# Side-chain changes in a minibinder against FMN-dependent NADPH-azoreductase

The target was a bacterial FMN-dependent NADPH-azoreductase.

Target sequence: MTRTSTTPANSATPADAGTSTGTGPADPVRLAVIIGSVRAGRYGPTVARWFTGEITGRDDVVVDVVDLLGSDLAPRMDRDPDPDLGARLAAADAFVVVTPEYNHSYPAGLKIAIDAFHSEWAAKPVGFVSYGGRSGGIRAVEHLRTVFVELHGAPVRDAVSLPDYWTLFDDDGALTDDGSAAQAAQLLAGQLVWWGRALRDARARHGALA

Starting minibinder sequence: QHFPFPLDPKTLELIRQIYQEISLEFDISDLTDDELYKMFKHIMRQLTGDDFDDEDIDALFQAFLAYIRA

Here is the predicted structure of the unmutated complex.
């Protein structure tokens, strides 16, 4: 634990091993990218892989891809949910929810995961990467914004929406659009870094919002 | 290449699952046959890998259309 108050000009030396709160000088945002669909024929993994690929060159983000498939979420609430999933959510500074739109809304499995936890969501920004038909999944996103507000999350303004997604991805999982989705992914990542750092600092100063 | 014969139970279960997968995301009545085919083929590959060649998928797609239009 370092007591130095000066901003280090370099962080390669032993004297600069720590900065504020015990994180490194780059202080990257730990971003959990949650794959919200769990059905066998799902496209969520392909969309998540595309999104993480678009942001992989950033030095200010560390990505943890959280696939809800196979997690024991204890939906009857007769035991604790998967402790590994809980730990990963608690460690995150920000979230991206990758979600289709099922029946005008979000998938049931995603809601079960959201309901299985509480403080892990609080005072953290939430972004969305949605996909679907003509709407691109935006109705699922709008329903989820109110869910995360209830949990003291902070939904951010920028999002990625992939309408008619079956036409957009080639066989390698790359988008064939005009680059606007990639730009939206960078704008989203930028907001999640800004809010993620701000709210991490706020949690350190004030404790949990709820 | 059409398969007019009744489907075995395993194949019917697969067709029903694909119908449910598509129906979760879309109103099937709003989709053209070409759009349905693209989705059907994608989900078939996700569920079965390379177990079925394109000719088999085409034939199963015709059975799928008959199932949803019955």
């Amino acid at each position: 634990m370092t007591r130095t108050s000066t901003t280090p000009a370099n962080s390669a030396t032993p004297a600069d091993a720590g900065t504020s709160t015990g994180t490194g000088p780059a202080d990257p945002v730990r971003l959990a990218v949650i794959i919200g669909s769990v059905r066998a024929g799902r496209y969520g993994p392909t969309v998540a892989r595309w999104f993480t690929g678009e942001i992989t060159g950033r030095d200010d983000v560390v990505v943890d891809v959280v696939d809800l498939l196979g997690s024991d979420l204890a939906p009857r609430m007769d035991r604790d949910p998967d402790p590994d999933l809980g730990a990963r959510l608690a460690a995150a500074d920000a979230f991206v929810v990758v979600t289709p739109e099922y029946n005008h809304s979000y998938p049931a499995g995603l809601k079960i995961a959201i309901d299985a936890f509480h403080s892990e969501w609080a005072a953290k920004p939430v972004g969305f990467v949605s996909y679907g038909g003509r709407s691109g999944g935006i109705r699922a996103v709008e329903h989820l914004r109110t869910v995360f507000v209830e949990l003291h999350g902070a939904p951010v303004r920028d999002a990625v929406s992939l309408p008619d997604y079956w036409t957009l991805f080639d066989d390698d999982g790359a988008l064939t659009d005009d680059g606007s989705a990639a730009q939206a992914a960078q704008l989203l990542a930028g907001q999640l870094v800004w809010w993620g750092r701000a709210l991490r600092d706020a949690r350190a100063r004030h404790g949990a919002l709820a | 290449q059409h398969f007019p014969f009744p489907l075995d139970p395993k194949t019917l279960e697969l067709i029903r699952q694909i119908y449910q997968e598509i129906s979760l995301e879309f109103d099937i009545s709003d989709l053209t046959d070409d759009e349905l085919y693209k989705m059907f083929k994608h989900i078939m590959r996700q569920l079965t890998g390379d177990d079925f060649d394109d000719e088999d998928i085409d034939a199963l797609f015709q059975a799928f259309l008959a199932y949803i239009r019955a």

All structures and binding outcomes described here were predicted by computation, and none was measured.

## Helix 2 and the end of helix 1

The first step made the swap E35->S in binder helix 2, where the glutamate only grazed target W166. The variant scored above the starting design and became the parent, the design on which further swaps were made. S35 packed against W166 and hydrogen-bonded to it, suggesting that a short hydroxyl side chain suited the indole better than a long, charged one.

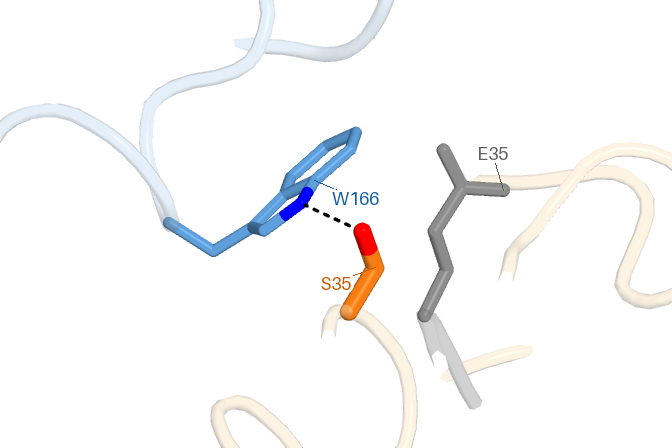
E35->S beside target W166, with the old side chain in gray, the new one in orange and the target in blue. Each close-up shows one of several predicted models, with close polar atoms joined by dashes; the text goes by what most predictions agree on, which may be fewer bonds.

Step 2 combined E21->D, L24->P and E25->H in helix 1 with M39->H in helix 2. In the parent, E21 formed a salt bridge with target R39, L24 made a backbone hydrogen bond with target N103, E25 hydrogen-bonded to target Y165, and M39 lay against target W166. The calculation strongly disfavored the variant. It could not be placed reliably on the target. Proline may have distorted the backbone near N103, although its effect was not isolated.

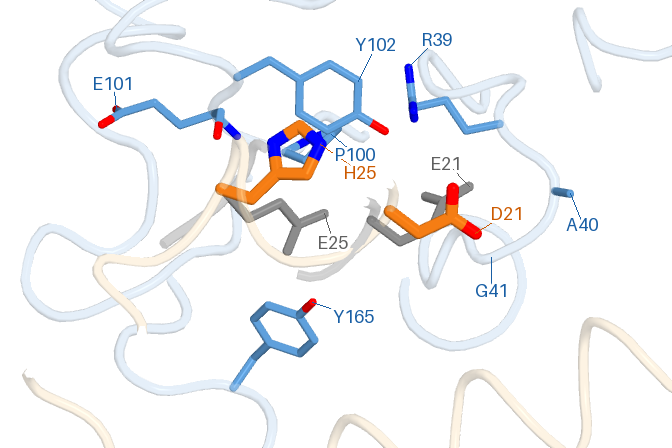
E21->D and E25->H, laid onto the parent's pose near target R39, Y102 and Y165.

Step 3 introduced E21->A, L31->E and Q46->K. E21 paired with target R39, the loop residue L31 rested on target W166, and Q46 in helix 2 brushed target A40, G41 and R42. This design was expected to be a weaker binder and was set aside. A21 still touched R39 but lost the salt bridge, which passed to binder E25. K46 met G41, while E31 scarcely reached W166 and binder S35 lost its hydrogen bond there. Looser contact with the tryptophan plausibly contributed.

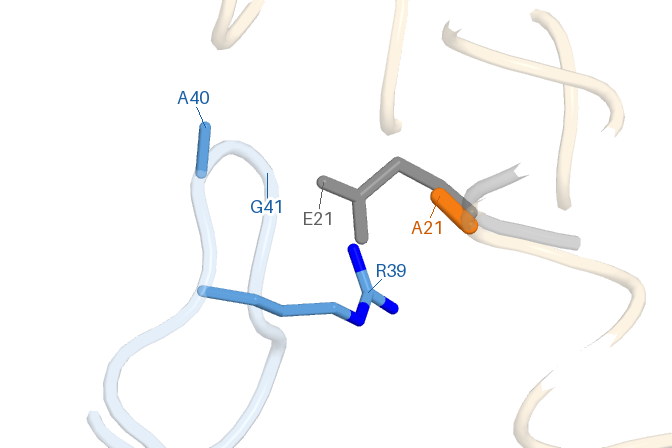
E21->A beside target R39, A40 and G41.

In step 4, T32->S altered a binder loop residue with no persistent target contact. The variant scored about level with the parent, which was retained. S32 also stayed clear of the target, so the missing methyl group probably mattered little.

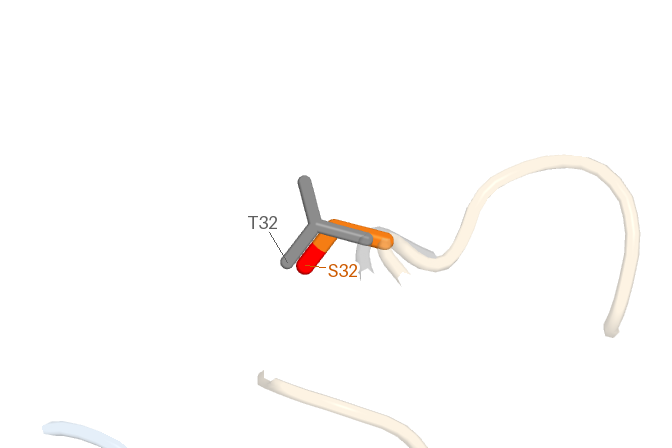
T32->S, with no target residue close enough to be drawn.

## The surface around target Y102, Y165 and W166

Step 5 made E25->V, F26->V, S35->D and M39->R. E25 lay against target Y102 and Y165, the loop residue F26 covered target G132, G133, Y165 and W166, and both S35 and M39 contacted W166. By the model, the variant was much less likely to bind. No dependable pose emerged. New charges beside the tryptophan were a possible cause, but the swaps could not be separated.

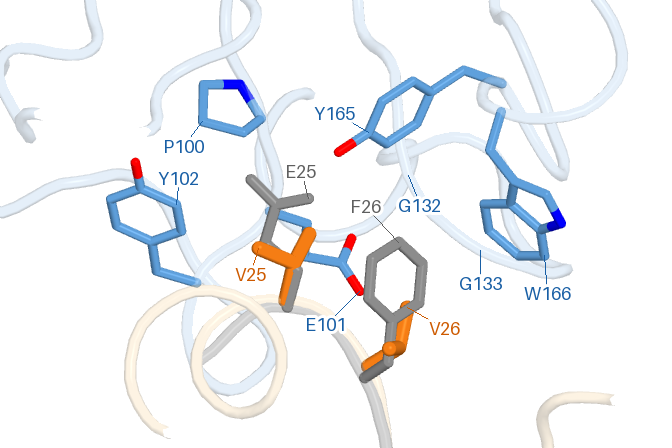
E25->V and F26->V, laid onto the parent's pose near target Y102, G132, Y165 and W166.

Step 6 brought together E25->Y, F26->N, I43->A and Q46->K. E25 and F26 occupied the same aromatic surface, while in helix 2, I43 pressed on target G41 and Q46 lightly touched that loop. The design scored far below the parent. Its binding geometry remained uncertain, so the loss of nonpolar contact at binder positions 26 and 43 was only a tentative explanation.

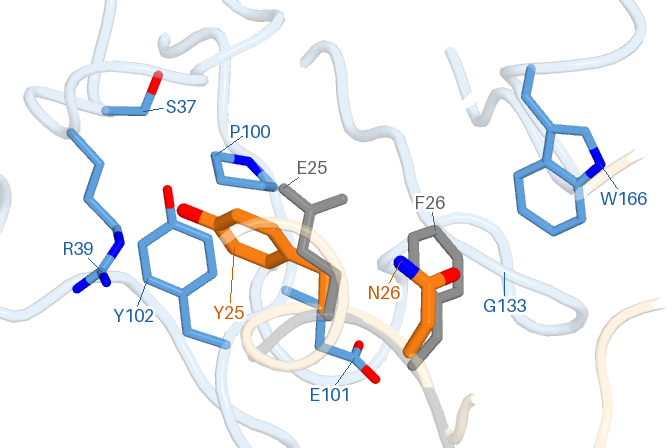
E25->Y and F26->N, superimposed on the parent's pose near target R39, Y102, G133 and W166.

Step 7 comprised E25->R, M39->A, K41->R and Q46->E. E25 contacted target Y102 and Y165, M39 met target W166, and Q46 skirted target G41, whereas K41 in helix 2 had no steady partner. This combination was strongly disfavored by the calculation. No trustworthy contacts could be assigned. Alanine may have left W166 poorly covered, and the altered charges may also have been costly.

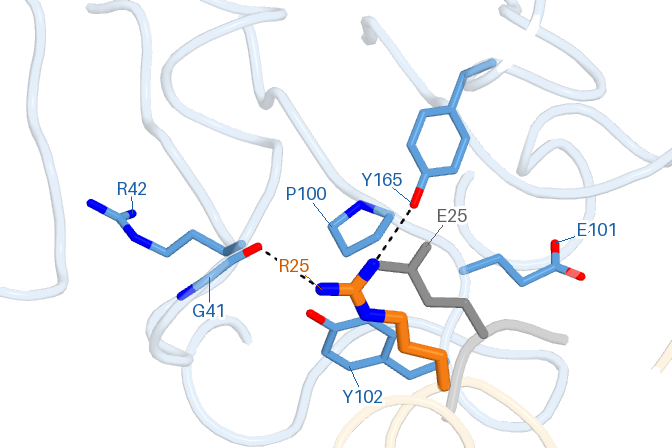
E25->R with target R42, E101, Y102 and Y165.

The swaps in step 8 were F26->V, L47->I and D58->K. F26 spanned target G132, G133, Y165 and W166, L47 in helix 2 touched target A40, and D58 in helix 3 made no lasting contact. The variant was more likely to bind, by the model, and all three swaps entered the parent. V26 retained only the W166 contact, I47 stayed on A40, and K58 found no partner. These contacts did not explain the gain, though they suggested that position 26 did not need an aromatic ring.

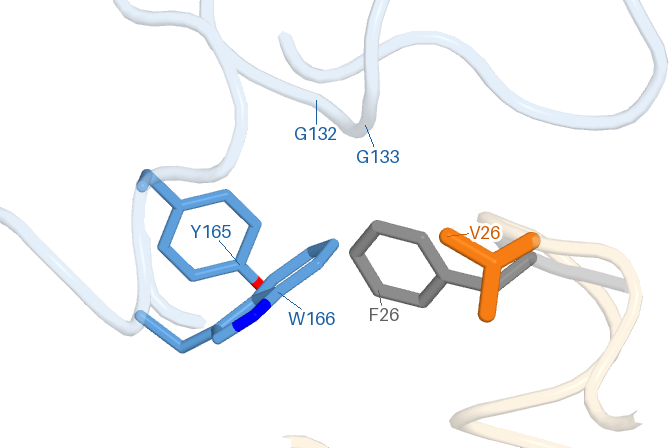
F26->V beside target G132, G133, Y165 and W166.

Step 9 applied Q17->L, L24->G, E25->T and Q46->M. Q17 in helix 1 grazed target A40, and L24 lay against target R39 and Y102 while bonding to the target backbone at N103. E25 engaged target Y102 and Y165, and Q46 rested on target G41. The result was expected to be a much weaker binder, and the parent stood. The complex could not be modelled with confidence. Glycine may have loosened helix 1, among other possible causes.

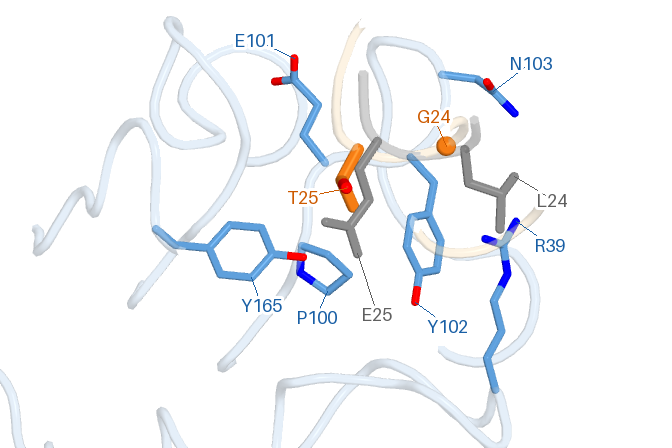
E25->T and L24->G with target R39, Y102, N103 and Y165.

Step 10 made L31->Y, K38->H and H42->R. L31 and the helix 2 residue K38 both touched target W166, while H42 lay against target Y43 and hydrogen-bonded to the backbone of target R42. The variant scored below the parent and was dropped. Y31 reached target R134, and both Y31 and H38 stayed on W166. The binder's new arginine bonded to the backbone of target W166 and F169 and formed a salt bridge with target D171. These additions may not have repaid the loss of the histidine's contacts and of binder S35's packing on W166.

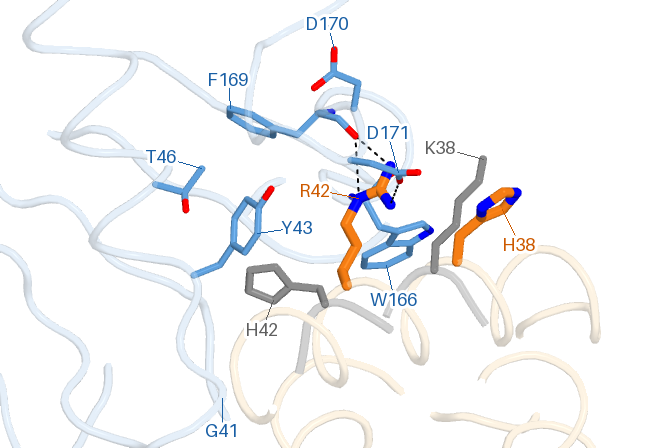
H42->R and K38->H among target Y43, W166, F169, D170 and D171.

## The target segment from R39 to T46 and its neighbors

Step 11 combined Q20->D, L24->N, E25->V and T32->S. Neither Q20 in helix 1 nor T32 had a stable contact. L24 met target R39, Y102 and N103, and E25 touched target Y102 and hydrogen-bonded to target Y165. The calculation favored this design, which became the parent.

D20 formed a salt bridge with R39, and N24 kept the backbone bond to N103 while adding a further hydrogen bond to it. V25 settled against Y102 and target G132, and binder E21 gained a hydrogen bond to Y102. Better polar pairing probably outweighed the lost bond to Y165, although no single swap could be credited. Since the parent now held V25 and V26, the loss in step 5 more likely involved S35->D or M39->R.

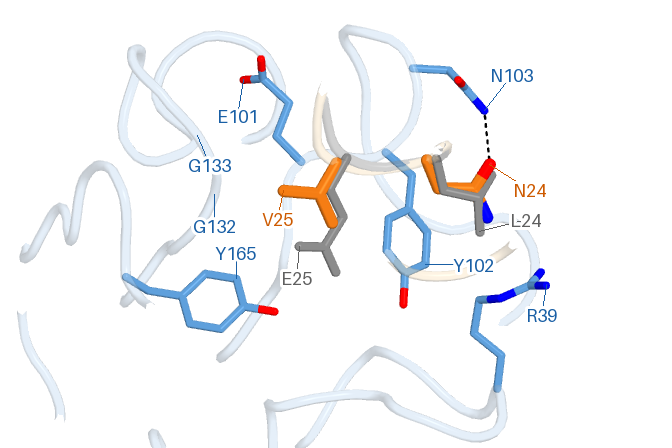
E25->V and L24->N beside target R39, Y102, N103, G132 and Y165.

Step 12 was the single swap Q46->E. In this parent, the glutamine lay against target G41 and Y43 and hydrogen-bonded to target T46. The variant was far less likely to bind, by the model. E46 kept only the G41 contact, and elsewhere binder Q17, D20 and M39 lost their respective interactions with target A40, R39 and Y165. A carboxylate cannot donate a hydrogen bond and is costlier to bury than an amide, either of which could explain the result.

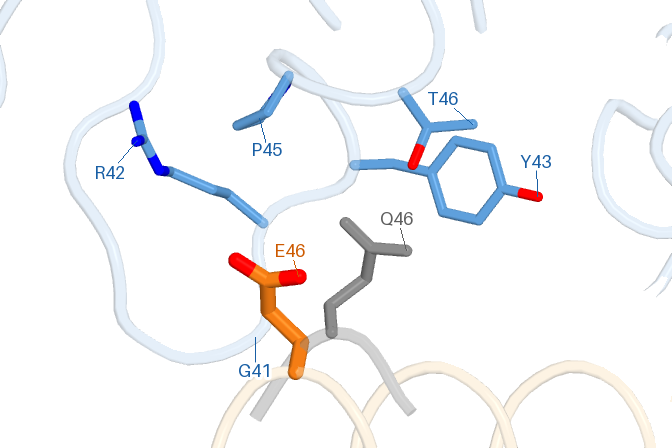
Q46->E beside target G41, Y43 and T46.

Step 13 joined Q46->E to L12->I in helix 1 and I68->V in helix 3. Of the original residues, only Q46 engaged the target, at G41, Y43 and T46. The design scored far below the parent. I12 and V68 stayed off the interface, and E46 again lost Y43 and T46. Binder D20 kept its salt bridge this time, which pointed to the local change at position 46 as the shared cause.

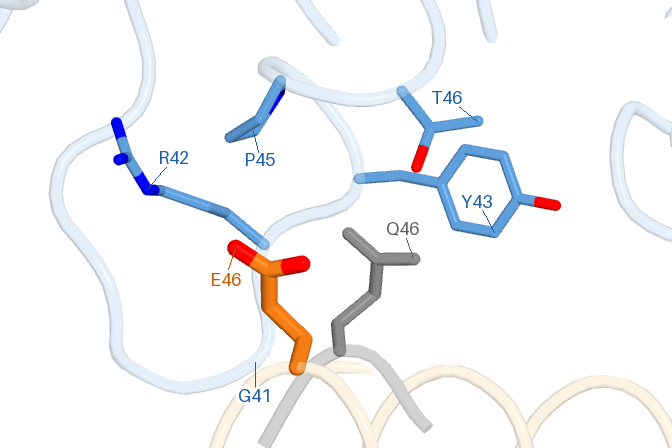
Q46->E with target G41, R42, Y43, P45 and T46.

Step 14 introduced E21->H, V25->H, K38->R and Q46->D. E21 bonded to target R39 and Y102, V25 touched target Y102 and G132, K38 skimmed target W166, and Q46 bonded to target T46. A much weaker binder was predicted, and the swaps were discarded. No convincing pose was found. Removing an acid beside R39 and placing one at binder position 46 were both plausible liabilities.

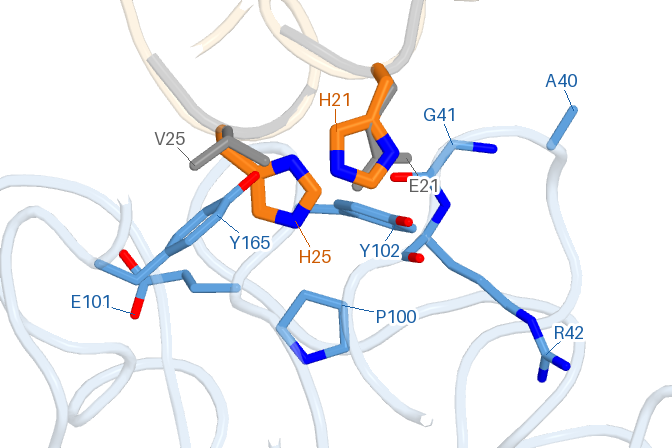
E21->H and V25->H, laid onto the parent's pose near target G41, Y102 and Y165.

## The target segment from Y165 to D171

In step 15, M39->F replaced the methionine lying against target Y165 and W166. The calculation disfavored the swap, and methionine was kept. F39 touched the same residues, and binder H42 gained hydrogen bonds to target Y43 and the W166 backbone, so the contacts did not account for the decline. A flexible chain may have fitted this surface better than a rigid ring.

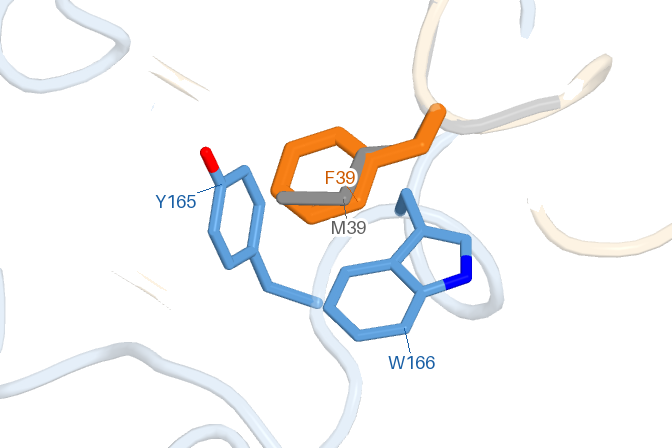
M39->F beside target Y165 and W166.

Step 16 made K41->T, at a lysine that in this parent formed a salt bridge with target D171. The variant scored far below the parent. T41 had no lasting contact, and binder S35 lost its hydrogen bond to target W166, although binder H42 gained one to that residue's backbone. Short, neutral threonine could not replace the ion pair, which probably explained much of the loss.

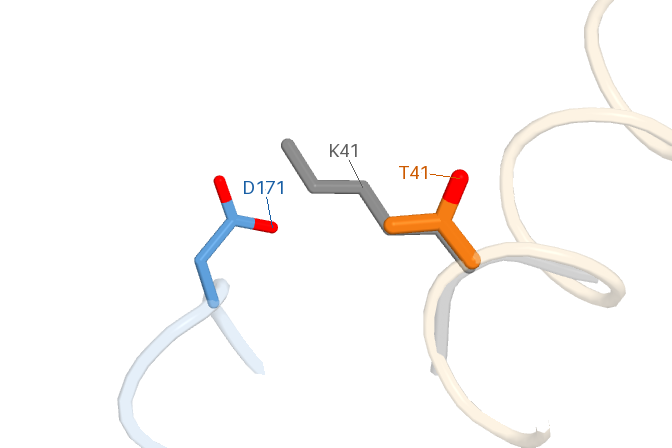
K41->T beside target D171.

## The interface as a whole

The best design was that of step 11, which was expected to be a much stronger binder than the start. It carried Q20->D, L24->N, E25->V, F26->V, T32->S, E35->S, L47->I and D58->K.

Final sequence: QHFPFPLDPKTLELIRQIYDEISNVVDISDLSDDSLYKMFKHIMRQITGDDFDDEDIKALFQAFLAYIRA

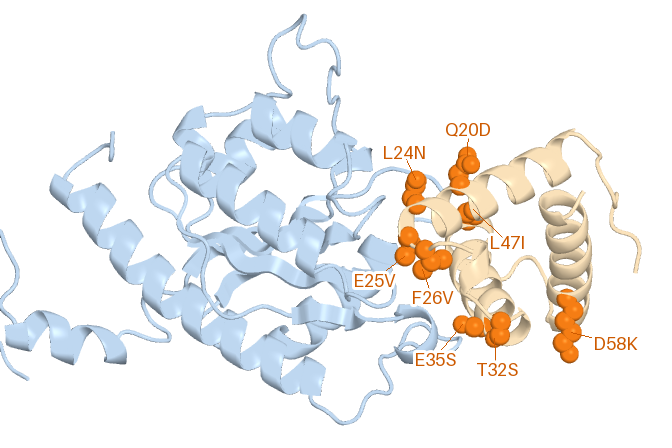
The final complex, with the target in pale blue, the binder in pale orange and side chains that differ from the start as orange spheres.

Its interface was predicted with confidence. On binder helix 1, the predictions favored acids at positions 20 and 21 facing target R39, an amide at 24 bonding to target N103, and a compact nonpolar residue at 25 against target Y102 and G132, though these preferences came from grouped swaps. Around target W166, they favored aliphatic residues at binder positions 26 and 31, a small hydroxyl at 35 and methionine at 39. Further along helix 2, they favored lysine at 41 for target D171, histidine at 42 against target Y43, W166 and F169, neutral glutamine at 46 for target Y43 and T46, and isoleucines at 43 and 47 over the target loop at A40 and G41.

The clearest changes to avoid, each disfavored on its own, were glutamate at binder position 46, threonine in place of K41 and, less severely, phenylalanine at 39. Grouped swaps argued more tentatively against proline or glycine at 24, removal of the acid at 21, and charged side chains at 31, 35 or 39 beside the target's tryptophan.